The antibody Fv covered a largely helical surface of a bacterial addiction module toxin of the HicA family, together with adjoining loops and a stretch of strand. Hydrophobic side chains and prolines lay among charged and polar residues across this site.

Target sequence: MSPRLRRLSGREVVRALGSFGFVVISIRGSHARMRRVLPEGSEQNLTIPLHRELDVGTLAAIYRQASQFVPPEQLKPIFYHR

Starting Fv sequence: VH: QVQLQESGPGLVKPSETLSLTCTVSGFIVEDHNWHWVRQAPGKGLEWLGVIYPLGSTWYNTPFTSRLTISVDTSKNQFSLKLSSVTAADTAVYYCARMYVTYLDHWGQGTLVTVSS VL: EIVLTQSPDFQSVTPKEKVTITCRASQSVNNWLHWYQQKPDQSPKLLIKHAKTLNSGIPSRFSGSGSGTDFTLTINSLEAEDAATYYCQQSYSAIWTFGQGTKLEIK

Modelled complex:
């Protein structure tokens, strides 16, 4: 059975990514730019729409982008139903 | 500044439910990933599970039917319930905070003994 | 499940010597491998994160190396207070695992 994406708001996504060390550094329009600085000094950036409910395509795109920085298996419990 | 403190009964009878609470200070409990880890006397560390922001949980395979991790935002606490305990569940139980993907803050641990 | 196997299980060592502990993962965990120190009757303490990065406040005699499946914790010039059990832990999988531990004692 394929996992189903949860229904999440932009603010909920920002909170979840915050738990992995990403911090909102600016808001431009309806988007938050989030940044994490690793101990070796490299920067990782994500841009999160702040809509009250994100569509499935947008959530899937965020999941794929964040998977570059966070192991996908750590993100699945947040983004997908069990 | 940041402190995690386990609390709960130190003795639990077989077949009953082990229930522990971790009191968090210095952080807002719904903003972080919270873990439980245990250690049987003389043994290694065993990861039990995690609760994520927004309430998702993920449990280690042997515990999926017996373990519940939950958050109480009004008390800034998270908790562990392990049902149907046996002597094999005797251990020191630690609560811990995840940062990035590692456990950077640990409680001091509380021994729970399962005995008649 | 990703199994982490440490070697050795136990080592009795002399102060000032170099100590090497290995951790082998049953499949790649990239660099999502961390090391913890646990002294008797204490909580585990994070030593090294992401295979190689010392946690804040950890003495420079500790170092980590490796990636993928093979990892090493090194203690250069062992001190008496380093007598402890050391654990590796992977956070690559949704199910976290610890190695079985390596106990170091001082002769």
């Amino acid at each position: 059975m394929s996992p189903r994406l949860r229904r999440l708001s932009g603010r909920e996504v920002v909170r979840a990514l915050g738990s992995f060390g990403f911090v909102v550094i600016s808001i431009r329009g309806s988007h938050a730019r989030m940044r994490r600085v690793l101990p070796e000094g490299s920067e990782q950036n994500l841009t999160i729409p702040l809509h009250r409910e994100l569509d499935v395509g947008t959530l899937a795109a965020i999941y794929r982008q964040a998977s570059q920085f966070v192991p996908p298996e750590q993100l699945k419990p947040i983004f997908y139903h069990r | 500044q940041v402190q995690l403190q386990e609390s709960g009964p130190g003795l639990v009878k077989p077949s009953e439910t082990l229930s522990l609470t971790c009191t968090v200070s210095g952080f807002i409990v719904e903003d972080h990933n919270w873990h439980w880890v245990r250690q049987a006397p003389g043994k290694g560390l065993e990861w039990l599970g995690v609760i994520y922001p927004l309430g998702s949980t993920w449990y280690n395979t042997p515990f999926t039917s017996r373990l519940t991790i939950s958050v109480d935002t009004s008390k800034n606490q998270f908790s562990l319930k392990l049902s149907s305990v046996t002597a094999a569940d005797t251990a020191v139980y630690y609560c811990a905070r995840m940062y990035v993907t590692y456990l950077d803050h640990w409680g001091q641990g509380t021994l729970v003994t399962v005995s008649s | 499940e990703i199994v982490l196997t440490q070697s050795p299980d136990f080592q009795s060592v002399t102060p000032k010597e170099k100590v090497t502990i290995t951790c082998r993962a049953s499949q790649s965990v990239n660099n999502w491998l961390h090391w913890y120190q646990q002294k008797p009757d204490q909580s585990p303490k994070l030593l090294i994160k992401h295979a190689k990065t010392l946690n804040s406040g950890i003495p420079s005699r500790f170092s980590g190396s490796g990636s993928g499946t093979d990892f090493t914790l090194t203690i250069n010039s062992l001190e008496a207070e380093d007598a402890a059990t050391y654990y590796c832990q992977q956070s690559y999988s949704a199910i976290w695992t610890f190695g079985q531990g390596t106990k170091l004692e001082i002769k």

Structures and binding changes alike came from computation, and none was checked by experiment. Residues were numbered sequentially along each chain, not by an antibody scheme, and those without a heavy-chain or light-chain label belong to the target. Each step was made from and compared with the reference, the best design so far, which was initially the starting Fv.

The first step was heavy-chain p.Asp31Asn + light-chain p.Trp96Leu. The CDR-H1 aspartate had formed a salt bridge with target Arg15, and the CDR-L3 tryptophan had rested against target Gln74. Computed binding went up sharply, and the variant became the reference. Both new residues made only glancing contact, and heavy-chain Met98 lost its packing against Phe20, so the contacts did not explain the gain.

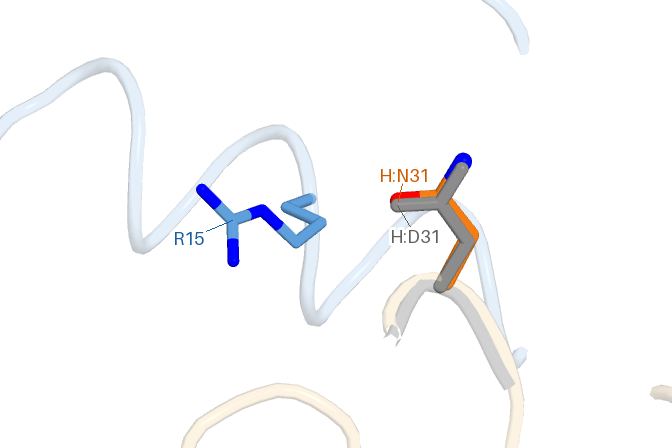
Heavy-chain p.Asp31Asn beside target Arg15, with the old side chain in gray, the new one in orange and the target in blue. Each close-up shows one of several predicted models, with close polar atoms joined by dashes; a bond that most other predictions lack is treated as absent in the text.

Heavy-chain p.Asn33Tyr + p.Tyr99His replaced a CDR-H1 asparagine hydrogen-bonded to Ser19 and a CDR-H3 tyrosine lying against Gly21. Predicted binding was far weaker. The complex could not be modelled reliably, although a bulky ring may have been a poor fit for the asparagine's small polar site.

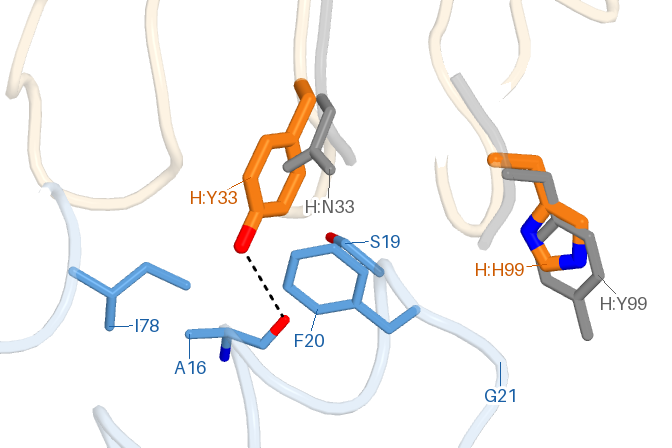
Heavy-chain p.Asn33Tyr + p.Tyr99His near target Ser19, Phe20 and Gly21.

Heavy-chain p.Asn33Leu + light-chain p.Trp32Gly changed the same Ser19 partner and a CDR-L1 tryptophan covering Phe69, Val70 and Pro71. The variant was far inferior by the score. Leucine packed against Ser19 and Phe20 but could not supply the hydrogen bond, while glycine made no lasting contact. Either loss could have contributed.

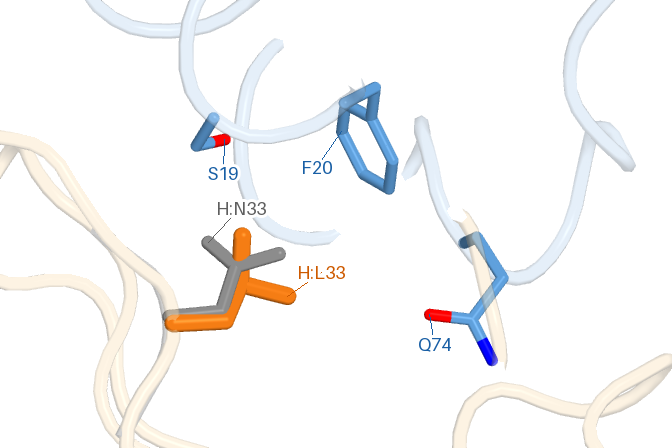
Heavy-chain p.Asn33Leu with target Ser19, Phe20 and Gln74.

In heavy-chain p.Asn33Ser + p.Tyr52Ile, the Ser19 partner was exchanged along with a CDR-H2 tyrosine that hydrogen-bonded to Gln74 and lay against Pro77 and Ile78. The pair was predicted to be severely damaging. No dependable structure emerged, but both shorter side chains may have fallen short of their partners.

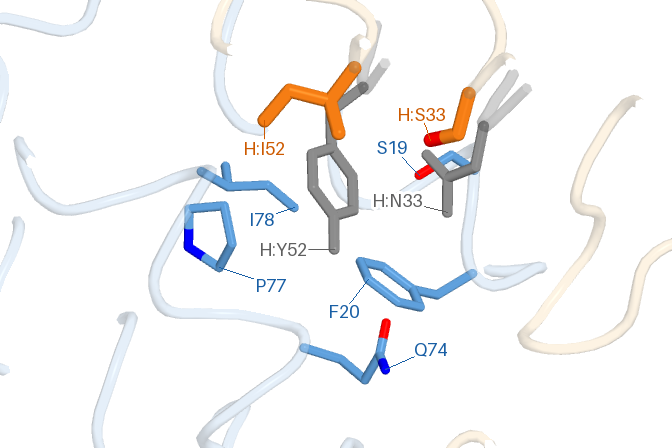
Heavy-chain p.Asn33Ser + p.Tyr52Ile near target Ser19, Gln74, Pro77 and Ile78.

The next step was heavy-chain p.Ser56Gly + p.Tyr99Trp. The CDR-H2 serine had hydrogen-bonded to Arg6 and the Pro77 backbone, and the tyrosine had covered Gly21. Computed binding went down steeply. Tryptophan kept the Gly21 contact, whereas glycine made neither bond. The missing hydroxyl was the likelier cause, though the mutations were not separated.

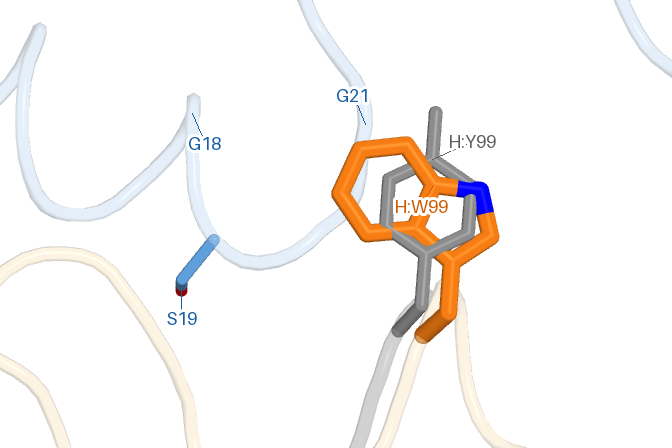
Heavy-chain p.Tyr99Trp with target Gly18, Ser19 and Gly21.

Light-chain p.Thr53Val + p.Ser91Tyr altered a CDR-L2 threonine touching Pro39 and a CDR-L3 serine whose backbone bonded to Gln74. Predicted binding was weaker. Both contacts persisted, and tyrosine added packing and another hydrogen bond to Gln74. Light-chain Trp32 lost contact with Val70, so the larger ring may have disturbed its neighbours.

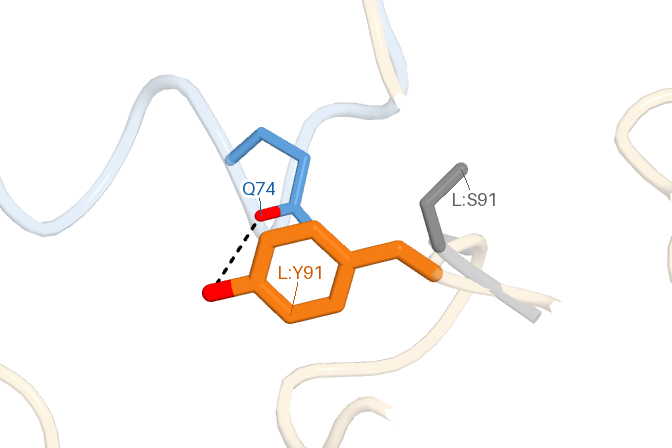
Light-chain p.Ser91Tyr beside target Gln74.

Light-chain p.Trp32Leu + p.Tyr92Arg replaced the tryptophan over Phe69, Val70 and Pro71 and a CDR-L3 tyrosine that grazed Pro71 and Glu73. The variant was superior by the score and became the reference. Neither new residue made much contact. Elsewhere, heavy-chain Asn31 gained a hydrogen bond to Arg15, and heavy-chain Tyr102 and light-chain His50 settled against Pro39, while heavy-chain Tyr52 lost its bond to Gln74. A shift in seating, or positive charge near Glu73, may have helped.

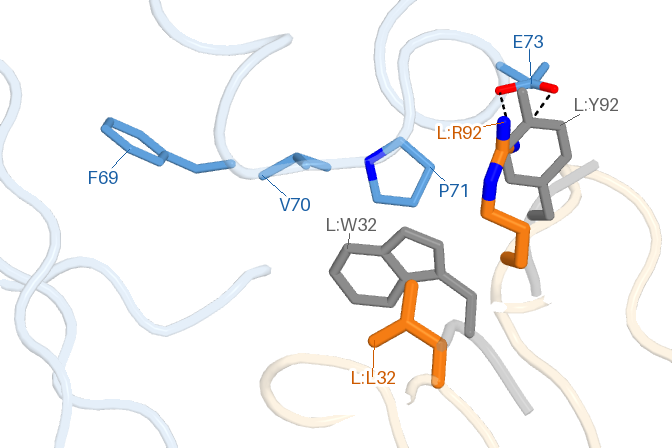
Light-chain p.Trp32Leu + p.Tyr92Arg with target Phe69, Val70, Pro71 and Glu73.

Heavy-chain p.Asn33Ser + p.Tyr52Asn changed the asparagine bonded to Ser19 and the tyrosine that now spanned Phe20, Pro77 and Ile78. Predicted binding was much weaker. Serine scarcely reached Ser19, and the new asparagine retained only Ile78. Losing a hydrogen bond together with aromatic cover of a hydrophobic patch probably accounted for the decline.

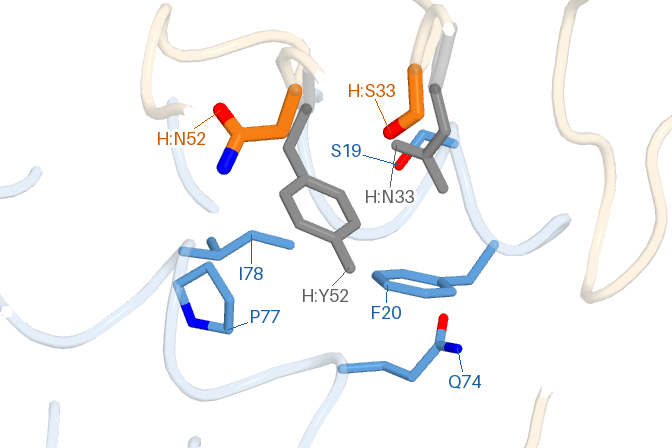
Heavy-chain p.Asn33Ser + p.Tyr52Asn near target Ser19, Phe20, Pro77 and Ile78.

Heavy-chain p.Ser56Ile + light-chain p.Leu96Asp exchanged the serine bonded to Arg6 and the Pro77 backbone, and a leucine that brushed Gln74. Computed binding went down markedly. Isoleucine lay against Arg6, Pro77 and Ile78 without either hydrogen bond, and aspartate hardly engaged Gln74. Packing apparently could not replace the polar bonds, although a partly buried charge may also have been costly.

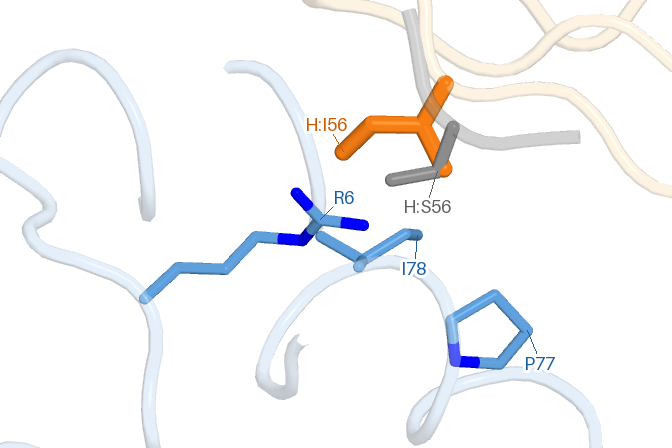
Heavy-chain p.Ser56Ile with target Arg6, Pro77 and Ile78.

Heavy-chain p.Trp58Met + p.Met98Tyr involved a CDR-H2 tryptophan resting on Pro77 and a CDR-H3 methionine only loosely in touch with Ser19 and Gln74. The pair was predicted to be advantageous and was carried into the reference. The new methionine merely skimmed Glu73 and Pro77, but tyrosine packed against Phe20 and hydrogen-bonded to Gln74. The heavy-chain Val100 backbone also gained a bond to Arg36. A ring tipped with a hydroxyl plausibly suited this mixed surface, though neither mutation was tested alone.

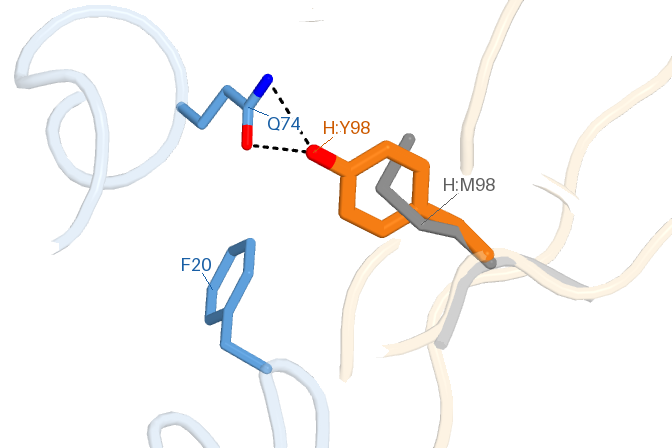
Heavy-chain p.Met98Tyr with target Phe20 and Gln74.

Light-chain p.Leu32Phe + p.Ser91Asp replaced a leucine at the edge of Pro71 and the serine bonded through its backbone to Gln74. The variant was inferior by the score. Phenylalanine reached Pro71 and the backbone bond survived, but heavy-chain Tyr98 lost its Gln74 bond, while heavy-chain Tyr52 gained one and left Phe20. The carboxylate may have unsettled the network around Gln74.

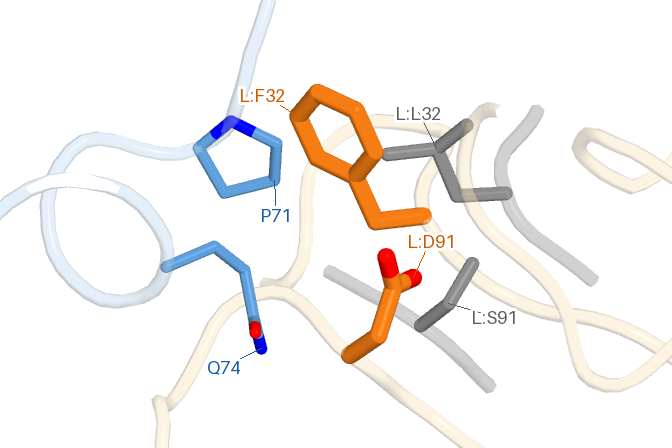
Light-chain p.Leu32Phe + p.Ser91Asp near target Pro71 and Gln74.

Heavy-chain p.Tyr99His + light-chain p.His50Tyr changed the tyrosine on Gly21 and a CDR-L2 histidine that touched Leu38 and Pro39 and hydrogen-bonded to Glu40. Computed binding was essentially unchanged, and the reference was retained. The new histidine had no stable contact, while the new tyrosine lay along all three of the old histidine's partners without the bond. Added packing may have offset the losses.

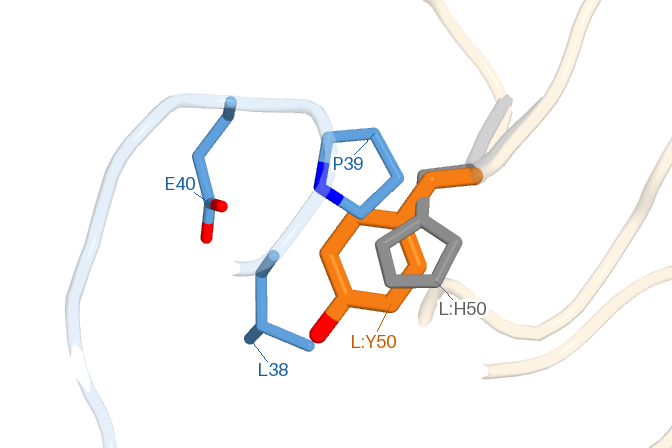
Light-chain p.His50Tyr with target Leu38, Pro39 and Glu40.

Light-chain p.Leu32Val + p.Lys49Thr shortened the leucine bordering Pro71 and a framework lysine lying against Pro39. Predicted binding was weaker. Valine packed against Pro71, but threonine largely lost Pro39, light-chain His50 left Leu38, and heavy-chain Tyr98 and Val100 lost their hydrogen bonds. The long lysine may have helped seat the Fv on the segment from Arg36 to Pro39.

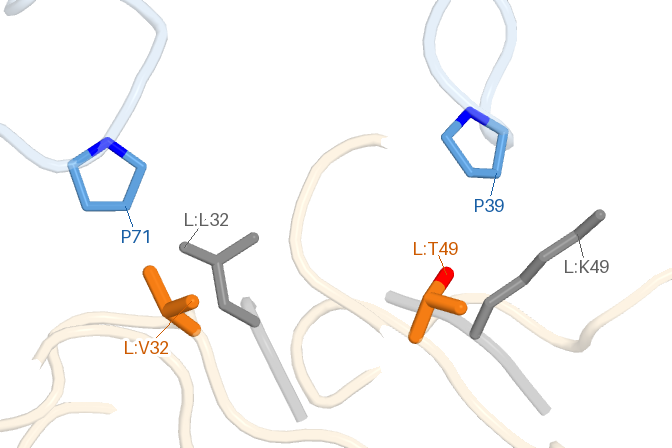
Light-chain p.Leu32Val + p.Lys49Thr near target Pro39 and Pro71.

In heavy-chain p.Asn31Asp + light-chain p.Arg92Asn, the outgoing asparagine had rested against Arg15 and the arginine had grazed Pro71. The pair was predicted to be tolerated, with no clear change, and was not carried forward. Aspartate restored the Arg15 salt bridge, and the new asparagine remained peripheral. The bridge may have been worth little after the cost of shedding water, or the two mutations may have cancelled.

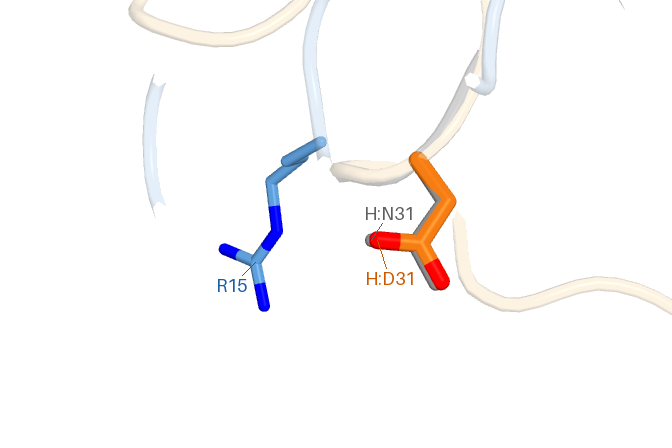
Heavy-chain p.Asn31Asp beside target Arg15.

Heavy-chain p.Tyr52His + p.Tyr98Ile replaced both tyrosines on Phe20, the first also covering Pro77 and Ile78 and the second bonding to Gln74. Computed binding went down sharply. Histidine kept Pro77 and Ile78, isoleucine only brushed Ser19, and heavy-chain Ser56 lost its bond to Arg6. Neither replacement packed against Phe20, a likely source of the penalty.

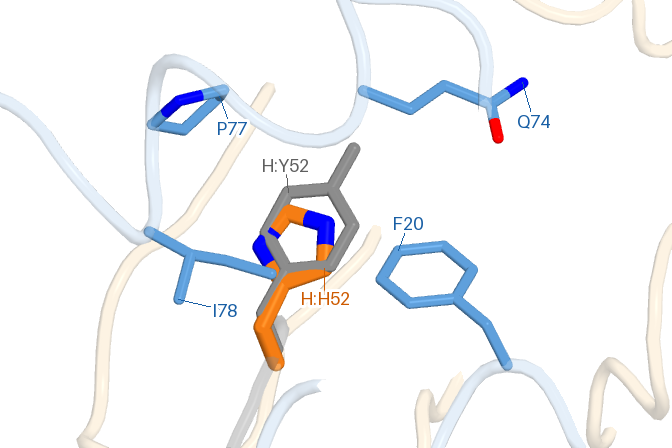
Heavy-chain p.Tyr52His with target Phe20, Gln74, Pro77 and Ile78.

Heavy-chain p.Tyr98Ala + light-chain p.Ser91Lys exchanged the tyrosine linking Phe20 and Gln74 and the serine whose backbone bonded to Gln74. The variant was far inferior by the score. Alanine made no persistent contact and heavy-chain Tyr52 also left Phe20, whereas lysine preserved the backbone bond. A gap left by the ring was a plausible cause, with lysine's bulk and charge possibly adding to it.

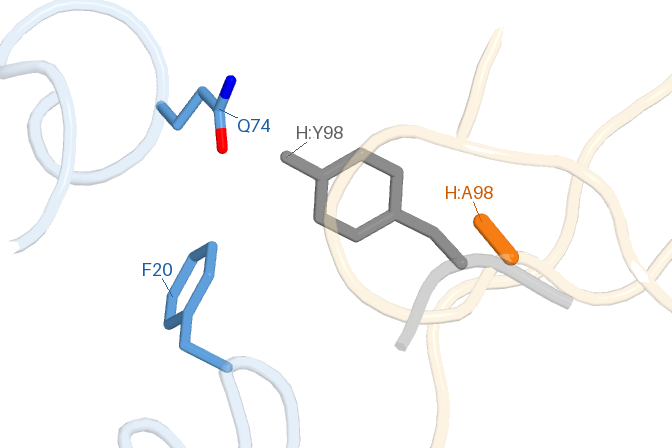
Heavy-chain p.Tyr98Ala with target Phe20 and Gln74.

Heavy-chain p.Leu54Asp + light-chain p.Asn31Asp replaced a CDR-H2 leucine packed against Glu12 and a CDR-L1 asparagine just within reach of Glu40. The pair was predicted to be highly damaging. The modelled complex was too uncertain to assign contacts, but each mutation placed a negative charge near a target glutamate, suggesting repulsion.

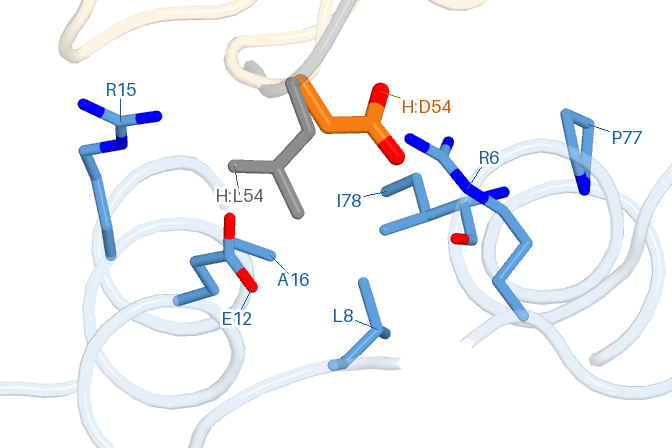
Heavy-chain p.Leu54Asp, overlaid on the earlier design's pose, near target Leu8, Glu12, Arg15 and Ala16.

The best design overall carried heavy-chain p.Asp31Asn + p.Trp58Met + p.Met98Tyr and light-chain p.Trp32Leu + p.Tyr92Arg + p.Trp96Leu. Its predicted binding was far stronger than that of the starting Fv.

Final Fv sequence: VH: QVQLQESGPGLVKPSETLSLTCTVSGFIVENHNWHWVRQAPGKGLEWLGVIYPLGSTMYNTPFTSRLTISVDTSKNQFSLKLSSVTAADTAVYYCARYYVTYLDHWGQGTLVTVSS VL: EIVLTQSPDFQSVTPKEKVTITCRASQSVNNLLHWYQQKPDQSPKLLIKHAKTLNSGIPSRFSGSGSGTDFTLTINSLEAEDAATYYCQQSRSAILTFGQGTKLEIK

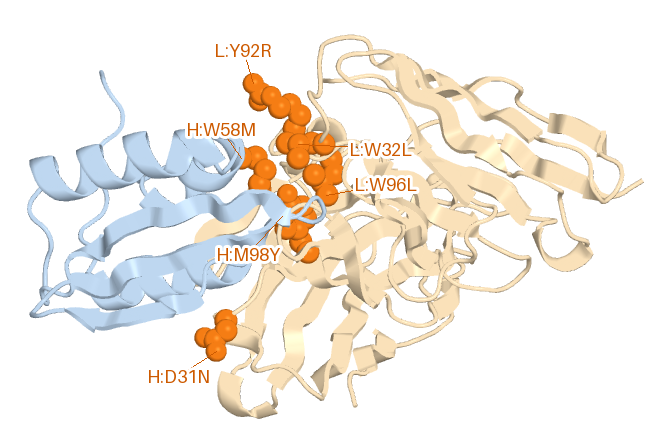
The final complex, with the target in pale blue, the Fv in pale orange and side chains that differ from the start as orange spheres.

Although paired mutations left individual roles as inferences, the predictions favored a heavy-chain aromatic core flanked by small hydrogen-bonding residues. Heavy-chain Tyr52 and Tyr98 together covered Phe20, Pro77 and Ile78, with the latter tyrosine bonding to Gln74. Heavy-chain Asn33 supplied an amide for Ser19, heavy-chain Ser56 a hydroxyl for Arg6 and the Pro77 backbone, and heavy-chain Leu54 an uncharged surface beside Glu12. The favored design also kept a small, neutral light-chain Ser91 at Gln74 and a long light-chain Lys49 against Pro39, and had leucines at light-chain positions 32 and 96 despite their sparse contacts. Heavy-chain positions 31 and 99 and light-chain positions 50 and 92 allowed some variation. The predictions disfavored removing the rings from Phe20, trading the small polar residues for hydrophobic packing or shorter side chains, adding bulk or charge at light-chain position 91, and placing acids near Glu12 and Glu40.